The target, bacilliredoxin Acid345_1880 from Koribacter versatilis: MYPEIMLVPMREELTRIGIEETRTADAVDDAVRGTEGTLMVVVNSVCGCAAGKMRPGIRRAFDHATKPARSITVFAGQDGEATDRARGYFTGYPPSSPSIGFLREGQLVHMIQRSDIETRTADQIEALLTQAFDQYCGATAGAKS

The starting antibody Fv: VH: QVQLQESGPGLVKPSETLSLTCTVSGFSVSDYPWHWVRQAPGKGLEWLGVILVDGITRYNTPFTSRLTISVDTSKNQFSLKLSSVTAADTAVYYCARMYYGGLAHWGQGTLVTVSS VL: EIVLTQSPDFQSVTPKEKVTITCRASQSVKSNLHWYQQKPDQSPKLLIKHYDKLESGIPSRFSGSGSGTDFTLTINSLEAEDAATYYCQQGYGTSWTFGQGTKLEIK

In silico complex, binder last:
């Protein structure tokens, strides 16, 4: 558990651009059930690749014309209940942080794991995300597979 | 209304390949993860594998060398192939749709007997 | 591999009794534990998701509890139609497993 004051800037990097913070399992479930279209779920963390790569990449990608219908975030290592529930929707993938999952009707349609993030620059993460936005966040979700 | 229907031969000879198809109605096969589960007569449920929406497959460890799960989007079907079968592979085979984390929808099951 | 061990394997019970079935995981599955009912000659039916979330259309006499490694399915006032085999299932990580099953019979 971290002092909450330490985490506020890290949470705000995402909430400032419209990504909802969820801190309970029920809040995660509500977002999954309540989203028409594609939900992006961001597993935030204190680690350097989240700070230097993932969060900057997300911020840049949110300038893209096509975006998820809704986005939420959970904080690994702090908000364990919400994080565990979000990972329960990341079916077929082991826990990793940071990570980004894309859900449609409660089903994982695309996954970006820690190994995808830690090997890339923030610009490369932006490109990865805008490609995913174009592929999975249109009106005909999941049709490309 | 979700409808899943297994189809395929009810009898397969030892050493041959068991091949089953699940036909999906009411949903696009490309939108959901799809599972195969089997149940030997008088025994419990055994998970075989899943094909995820992104096309990644995960197989139960004993089956990794023999099992293939695939999708045919043009027919709205997904399928199972299990090679080199023995009598131990005699079972009722179910296809199932995962929905919000659980296996919420199941086909009625089809018995496959492996016998000479 | 995560092994799920159910207890008991078999139980003969009287209608109206409270019945408890347990499922123990060999390692933590967090909240990723689900319960299924299977009646003779029928497909399995999802009862409970994420250890305690009752599926739509399932009678309220069914409930789930637990977390991590130890989970319980409870039937508060057993009815004759509840004669079935019950399975727990985990979906944590890259593989799924079922428990061996618990068969309930009504006296």
């Amino acid at each position: 558990m971290y002092p909450e004051i330490m985490l506020v800037p890290m949470r705000e990097e995402l909430t400032r651009i419209g990504i909802e913070e969820t801190r309970t399992a029920d809040a995660v479930d509500d977002a999954v059930r309540g989203t028409e279209g594609t939900l992006m779920v961001v597993v935030n963390s204190v680690c350097g690749c989240a700070a230097g790569k993932m969060r900057p990449g997300i911020r840049r990608a949110f300038d893209h014309a096509t975006k998820p219908a809704r986005s939420i975030t959970v904080f690994a290592g702090q908000d364990g209940e919400a994080t565990d529930r979000a990972r329960g929707y990341f079916t077929g993938y082991p826990p990793s942080s940071p990570s980004i999952g894309f859900l449609r009707e409660g089903q994982l349609v695309h996954m970006i794991q820690r190994s995808d993030i830690e090997t890339r620059t923030a610009d490369q993460i932006e490109a990865l995300l805008t490609q995913a936005f174009d592929q999975y966040c249109g009106a005909t979700a999941g049709a490309k597979s | 209304q979700v409808q899943l229907q297994e189809s395929g031969p009810g009898l397969v000879k030892p050493s041959e390949t068991l091949s089953l198809t699940c036909t999906v109605s009411g949903f696009s096969v490309s939108d959901y993860p799809w599972h195969w589960v089997r149940q030997a007569p008088g025994k419990g449920l055994e998970w075989l594998g899943v094909i995820l929406v992104d096309g990644i497959t995960r197989y139960n460890t004993p089956f990794t060398s023999r099992l293939t799960i695939s999708v045919d989007t043009s027919k709205n079907q997904f399928s199972l192939k299990l090679s080199s079968v023995t009598a131990a592979d005699t079972a009722v085979y179910y296809c199932a749709r995962m929905y919000y984390g659980g296996l919420a929808h199941w086909g009625q099951g089809t018995l496959v007997t492996v016998s000479s | 591999e995560i092994v799920l061990t159910q207890s008991p394997d078999f139980q003969s019970v009287t209608p109206k009794e409270k019945v408890t079935i347990t499922c123990r995981a060999s390692q933590s599955v967090k909240s990723n534990l689900h319960w299924y009912q299977q009646k003779p000659d029928q497909s399995p039916k999802l009862l409970i998701k994420h250890y305690d979330k009752l599926e739509s259309g399932i009678p309220s006499r069914f409930s789930g509890s637990g977390s991590g490694t130890d989970f319980t399915l409870t039937i508060n006032s057993l009815e004759a139609e509840d004669a079935a085999t019950y399975y727990c299932q985990q979906g944590y990580g890259t593989s799924w497993t079922f428990g061996q099953g618990t068969k309930l019979e009504i006296k």

The site centered on the target's loop from Thr91 to Pro95 and its stretch from Glu105 to Val109, flanked by helical residues including Asp26, Val32, Arg33, Asp84, Arg85 and Tyr89. The structures and binding effects described here, however plausible, were computed and never measured.

Binder residues carry HC (heavy chain) or LC (light chain), and unlabeled residues belong to the target. Numbering runs sequentially along each chain. Each design was built from, and compared with, the best one so far, called the reference.

## Design 1: LC K30N/G93F

For LC K30N/G93F, the predicted binding verdict was unfavorable. LC Lys30 had rested against Asp84, and asparagine added hydrogen bonds to that residue's backbone and to Arg85. LC Phe93 kept the glycine's backbone bond with Gly92 and reached Pro95. However, the pose shifted, separating HC Tyr32 from Gln107 and HC Val53 from Val109. Those distant losses may have outweighed the local gains.

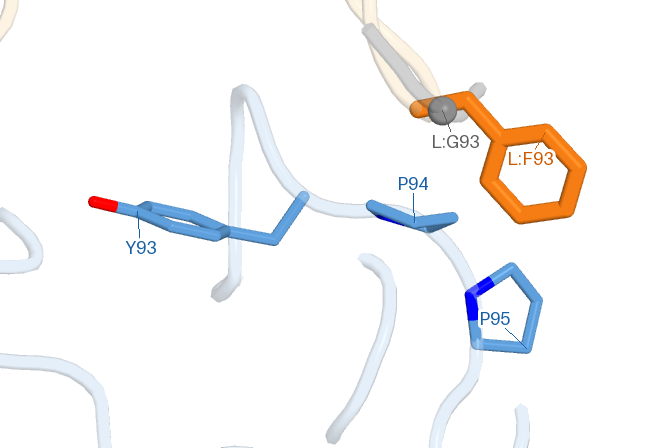
LC G93F near target Tyr93, Pro94 and Pro95, with the old residue gray, the new one orange and the target blue. Here and below, any dashes link polar atoms that lie close in one sampled model; the discussion ignores those that don't recur across predictions.

## Design 2: LC K53T

As a variant of the reference, LC K53T was predicted to be a weaker binder. The lysine, in CDR-L2, had formed a salt bridge with Asp26, whereas the short, neutral threonine found no lasting partner. Losing that charge pair was the likely cost.

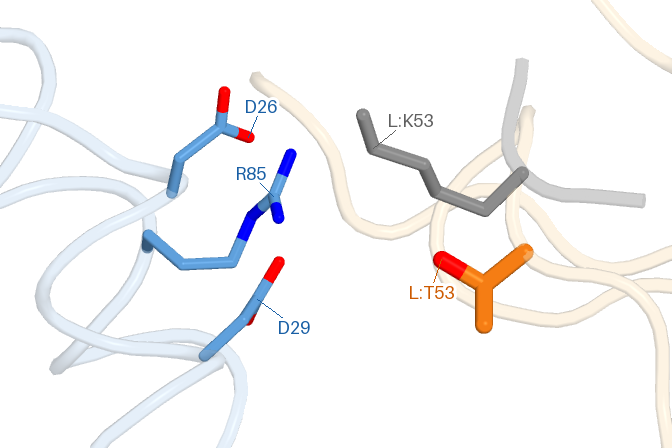
LC K53T with target Asp26, Asp29 and Arg85.

## Design 3: HC P33D/D54N

The computed binding call for HC P33D/D54N was essentially unchanged. HC Pro33 had leaned on Gln107, and aspartate added hydrogen bonds there and to Thr91. HC Asn54 bonded to Tyr93, as the aspartate before it had. Backbone bonds from HC Met98 to Gln107 and LC Gly93 to Gly92 disappeared, perhaps offsetting the gains. Ties left the reference in place.

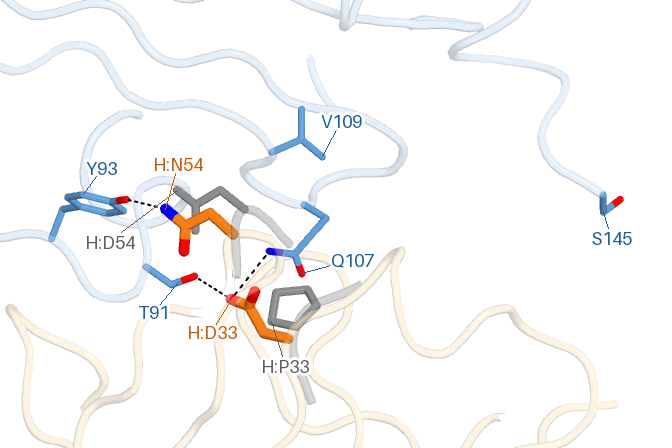
HC P33D/D54N among target Thr91, Tyr93, Gln107 and Val109.

## Design 4: HC Y32N

The short version for HC Y32N was no expected change in binding. The CDR-H1 tyrosine had hydrogen-bonded to Glu105 and lain against both it and Gln107. Asparagine gave up Glu105 and bonded to Gln107, suggesting that a small polar group could stand in for the ring.

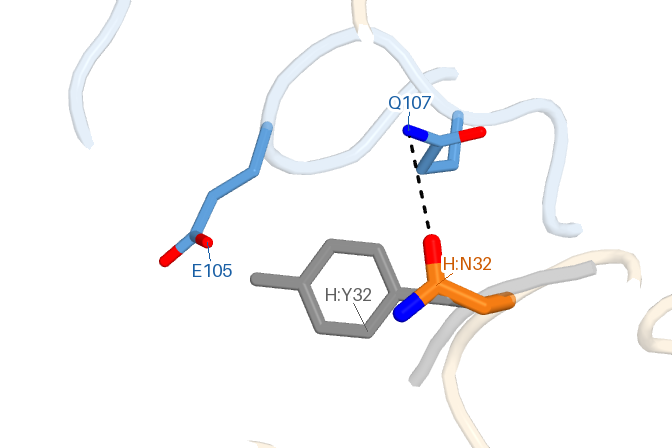
HC Y32N beside target Glu105 and Gln107.

## Design 5: HC D31F

When assessed, HC D31F was predicted to perform like the reference. The aspartate had only grazed Gln107 and the target's C-terminal tail. Phenylalanine settled against Gly142 in that tail, but HC Met98 lost its contacts with Thr91 and Gln107, apparently an even trade.

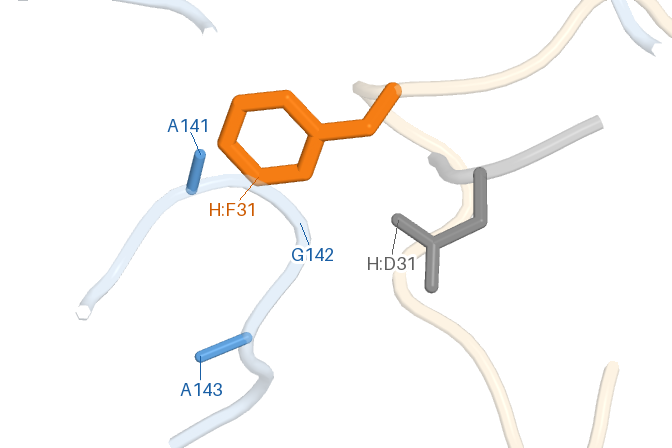
HC D31F near target Ala141, Gly142 and Ala143.

## Design 6: LC K30R/H50Y

With LC K30R/H50Y, the computed verdict on binding was unfavorable. LC Arg30 met Asp84 as the lysine had. LC His50 had touched Arg85, and the larger tyrosine extended to Tyr89 and bonded to the Gly88 backbone. Meanwhile, LC Gly93 and LC Thr94 in CDR-L3 lost their hold on Gly92 and Tyr93. This design alone could not assign the cost to either mutation.

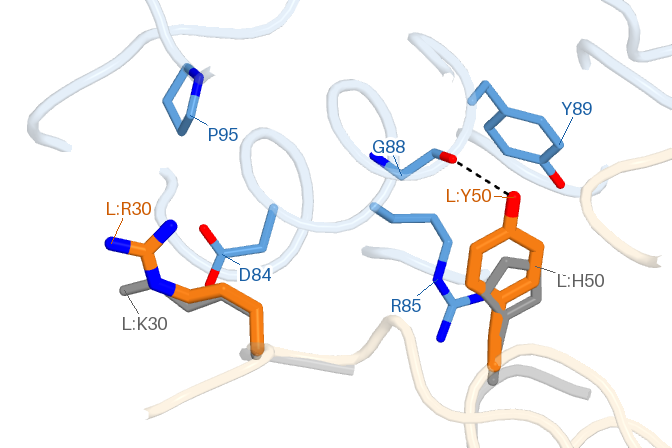
LC K30R/H50Y with target Asp84, Arg85, Gly88 and Tyr89.

## Design 7: HC D31M

Relative to the reference, HC D31M was a stronger predicted binder. Like the aspartate, methionine made only glancing contacts, now with Arg104, Val109 and Gly142. HC Arg58 drew against Gly92, while HC Met98 left Thr91 and LC Gly93 lost its backbone bond. These contacts did not explain the gain. The design became the new reference.

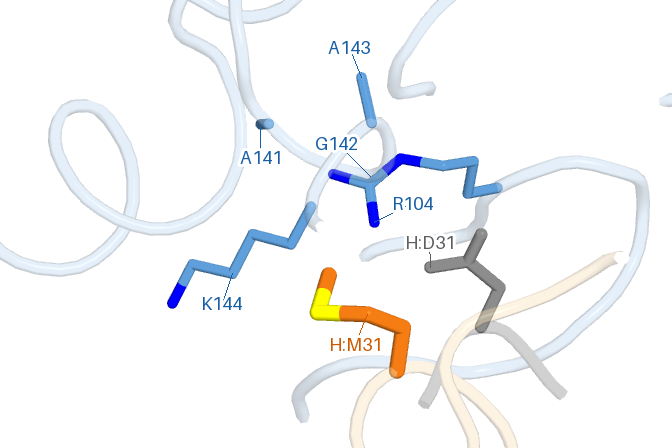
HC D31M near target Arg104 and Ala141 through Lys144.

## Design 8: HC D54N

For the mutation HC D54N, the modelled binding call was an improvement. In the current reference, this CDR-H2 aspartate had bonded to Tyr136. Asparagine bonded to Tyr93, the partner seen at the start, so the neutral amide may have favored the central loop. The same mutation had brought no gain alongside HC P33D, a sign that context mattered. The reference now carried HC D31M/D54N.

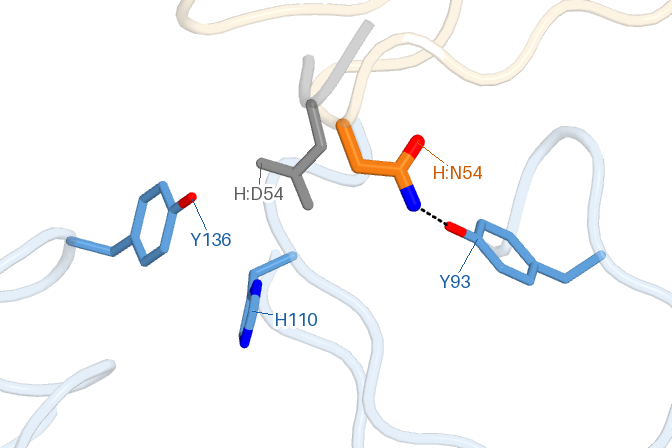
HC D54N with target Tyr93, His110 and Tyr136.

## Design 9: HC Y100Q/LC H50K

In short, HC Y100Q/LC H50K was expected to bind far worse. HC Tyr100 in CDR-H3 had spanned Val32, Arg33, Glu105 and Gly106, but glutamine retained only Glu105 and Gly106. LC Lys50 kept the histidine's contacts with Arg85 and Tyr89 and added a hydrogen bond to the latter. Losing the ring that bridged helix and loop was a plausible cause, although the mutations were not separated.

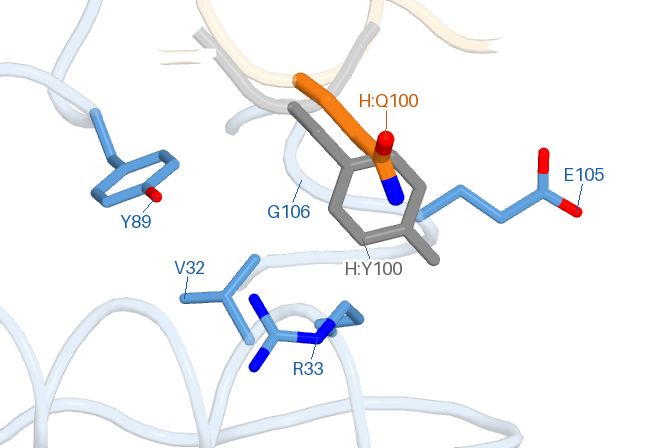
HC Y100Q among target Val32, Arg33, Glu105 and Gly106.

## Design 10: HC Y100R

Once modelled, HC Y100R underperformed the reference by a wide margin. No reliable bound arrangement emerged, so the arginine's contacts could not be compared with the tyrosine's. A positive charge near Arg33 might have been unwelcome, but the feature shared with the glutamine variant was loss of a broad aromatic surface.

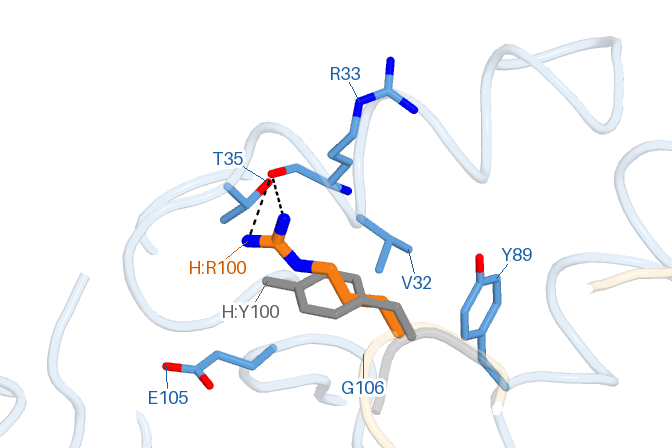
HC Y100R with target Val32, Arg33, Tyr89 and Glu105.

## Design 11: HC R58K/LC H50Y

For HC R58K/LC H50Y, the predicted verdict was strongly unfavorable. HC Arg58 had hydrogen-bonded to the Gly92 backbone, while lysine merely touched that residue. LC Tyr50 stayed on Arg85 and exchanged the histidine's Tyr89 contact for a bond to the Gly88 backbone. HC Asn54 lost its bond to Tyr93. Both designs containing LC H50Y also parted LC Thr94 from Tyr93, though neither isolated that mutation.

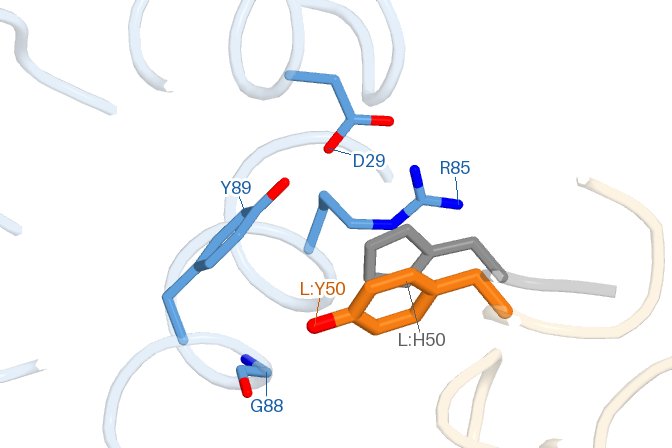
LC H50Y near target Asp29, Arg85, Gly88 and Tyr89.

## Design 12: HC S28Y

As a variant of the reference, HC S28Y was predicted to bind about equally well. Neither serine nor tyrosine engaged the target consistently from this CDR-H1 position. Other HC residues picked up Gly142 and Lys144 in the tail, without evident benefit.

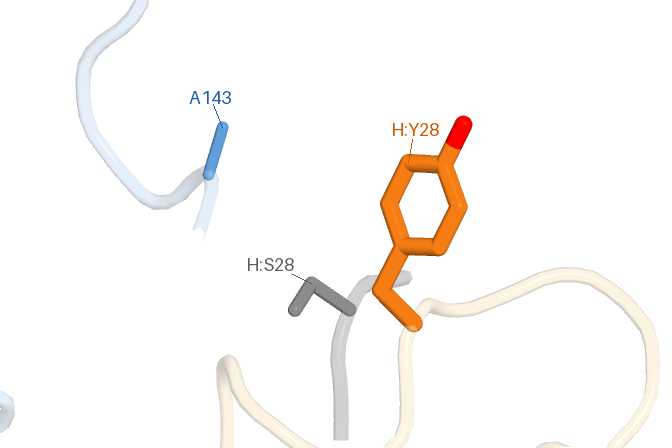
HC S28Y with target Ala143.

## Design 13: LC N32I

The computed call on LC N32I was weakened binding. The CDR-L1 asparagine had brushed Asp84 and Gly88. Isoleucine sat more firmly on Gly88, while HC Leu52 lost contact with Tyr93. A branched, nonpolar side chain may have suited the charged surroundings of Asp84 poorly.

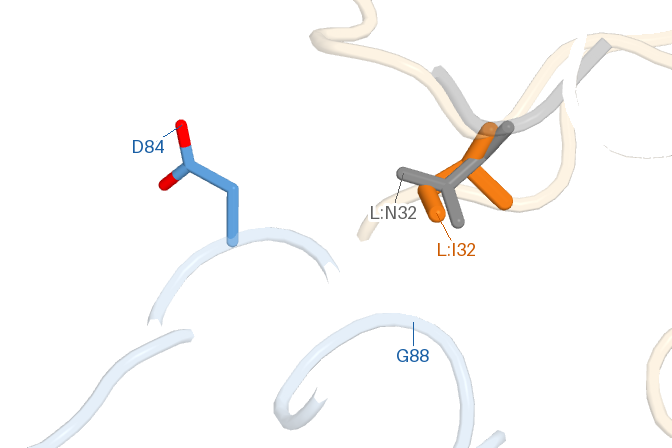
LC N32I beside target Asp84 and Gly88.

## Design 14: HC S28W/P33N

The short version for HC S28W/P33N was little predicted change. Where serine had lacked a partner, HC Trp28 bonded to the backbones of Gly142 and Ala143 and lay against Lys144. HC Asn33 replaced the proline's contact on Gln107 with hydrogen bonds to Gln107 and Leu108. Polar groups must shed water to form such bonds, which may be why the additions brought nothing.

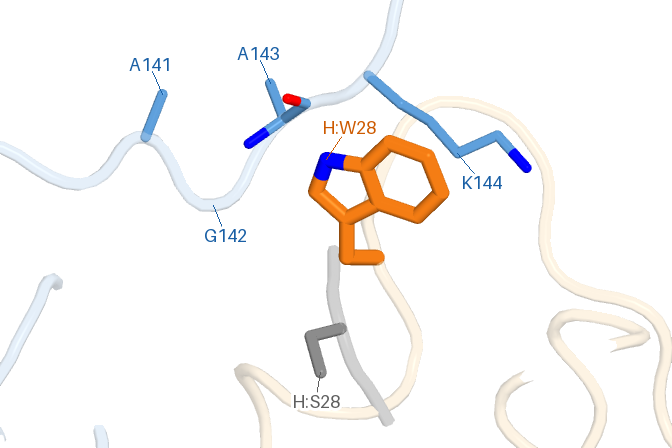
HC S28W along target Ala141 through Lys144.

## Design 15: HC M31D/G101V

On assessment, HC M31D/G101V was predicted to outperform the reference. HC position 31 returned to aspartate and remained peripheral, skimming Gln107 instead of Arg104 and Val109. HC Gly101 had scarcely reached Tyr89 and Gly106, whereas valine rested against Tyr89, and LC Gly93 regained its backbone bond with Gly92. New nonpolar contact with an aromatic residue was the likeliest explanation, but the valine was never tested alone. The reference became HC D54N/G101V.

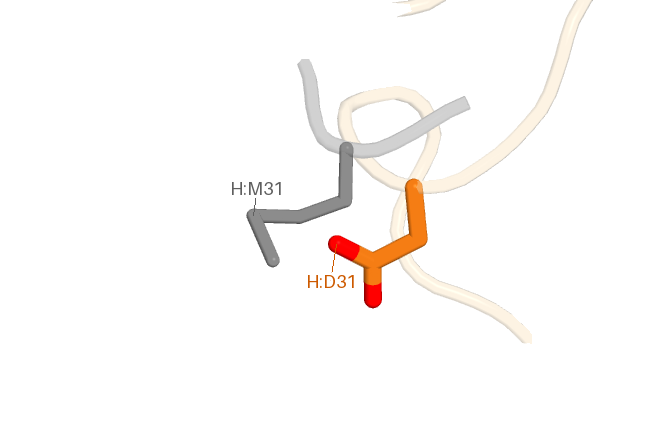
HC M31D, with the old binder laid onto the new pose and no target residue close enough to draw.

## Design 16: LC K30R/S31T

With LC K30R/S31T, the modelled binding verdict was unfavorable. LC Arg30 preserved the salt bridge that the lysine now made with Asp84, and LC Thr31 preserved the serine's hydrogen bond to Arg85. The local contacts thus offered no explanation, although the bond between LC Gly93 and Gly92 was lost again.

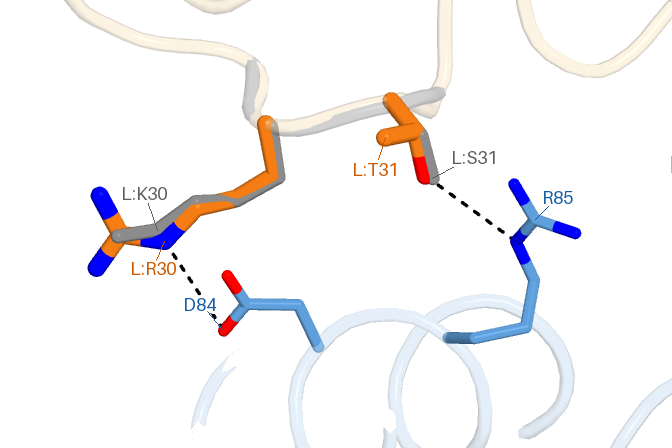
LC K30R/S31T beside target Asp84 and Arg85.

## Design 17: LC S31T

Compared with the reference, LC S31T alone was predicted to be about as effective a binder. Threonine lost the serine's hydrogen bond and only brushed Arg85. The salt bridge from LC Lys53 to Asp26 also went, while CDR-L3 gained contacts with Gly88 and Pro94 that may have compensated.

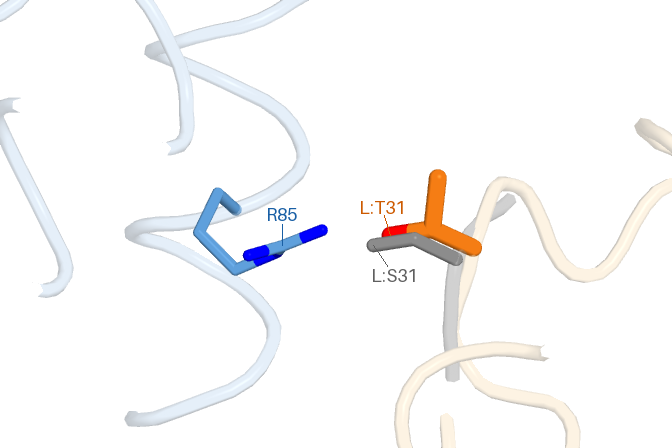
LC S31T near target Arg85.

## Design 18: LC K30R

For the single mutation LC K30R, the computed call was weaker binding. Arginine kept the lysine's salt bridge to Asp84, but HC Tyr100 left Glu105 and Gly106 and bonded to Arg33. The bulkier group may have altered how the antibody sat. Since LC S31T had been neutral, arginine was the probable liability in design 16, even though it conserved the charge.

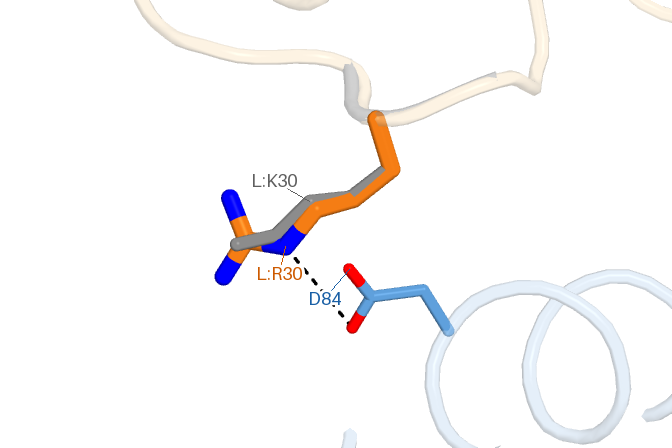
LC K30R beside target Asp84.

## What the target favored

The best design overall was design 15, which differed from the start by HC D54N/G101V and was predicted to bind far better, with a confidently modelled interface.

Its sequence: VH: QVQLQESGPGLVKPSETLSLTCTVSGFSVSDYPWHWVRQAPGKGLEWLGVILVNGITRYNTPFTSRLTISVDTSKNQFSLKLSSVTAADTAVYYCARMYYVGLAHWGQGTLVTVSS VL: EIVLTQSPDFQSVTPKEKVTITCRASQSVKSNLHWYQQKPDQSPKLLIKHYDKLESGIPSRFSGSGSGTDFTLTINSLEAEDAATYYCQQGYGTSWTFGQGTKLEIK

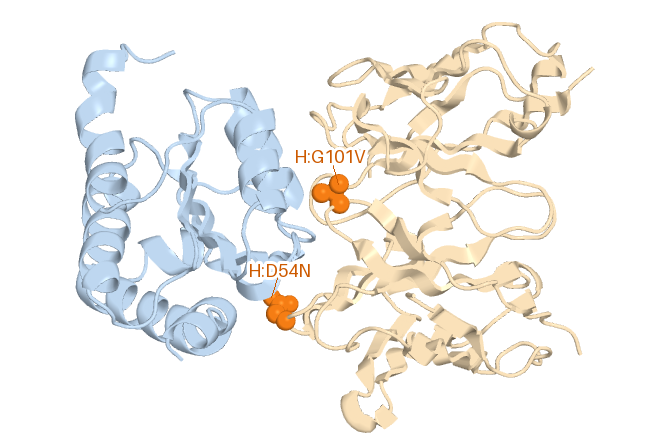
The final complex, with the target pale blue, the binder pale orange and the HC D54N/G101V side chains as orange spheres.

The predictions favored an aromatic ring at HC 100, bridging Val32 and Arg33 to Glu105 and Gly106, and probably a small hydrophobic side chain at HC 101 against Tyr89. Along the central loop, they favored a neutral amide at HC 54 for Tyr93, with HC Arg58 and LC Gly93 retained for the Gly92 backbone, although those two were changed only in combination. Lysines were preferred at LC 30 and LC 53, opposite Asp84 and Asp26.

They argued against replacing HC Tyr100 with a flexible polar residue, removing the charge at LC 53, or placing arginine at LC 30 or isoleucine at LC 32. Every design that replaced LC His50 also fared worse, always with a second mutation present. CDR-H1 tolerated varied side chains, but bulky aromatics near the target's tail brought no predicted advantage, and extra contacts alone were a poor guide to predicted binding.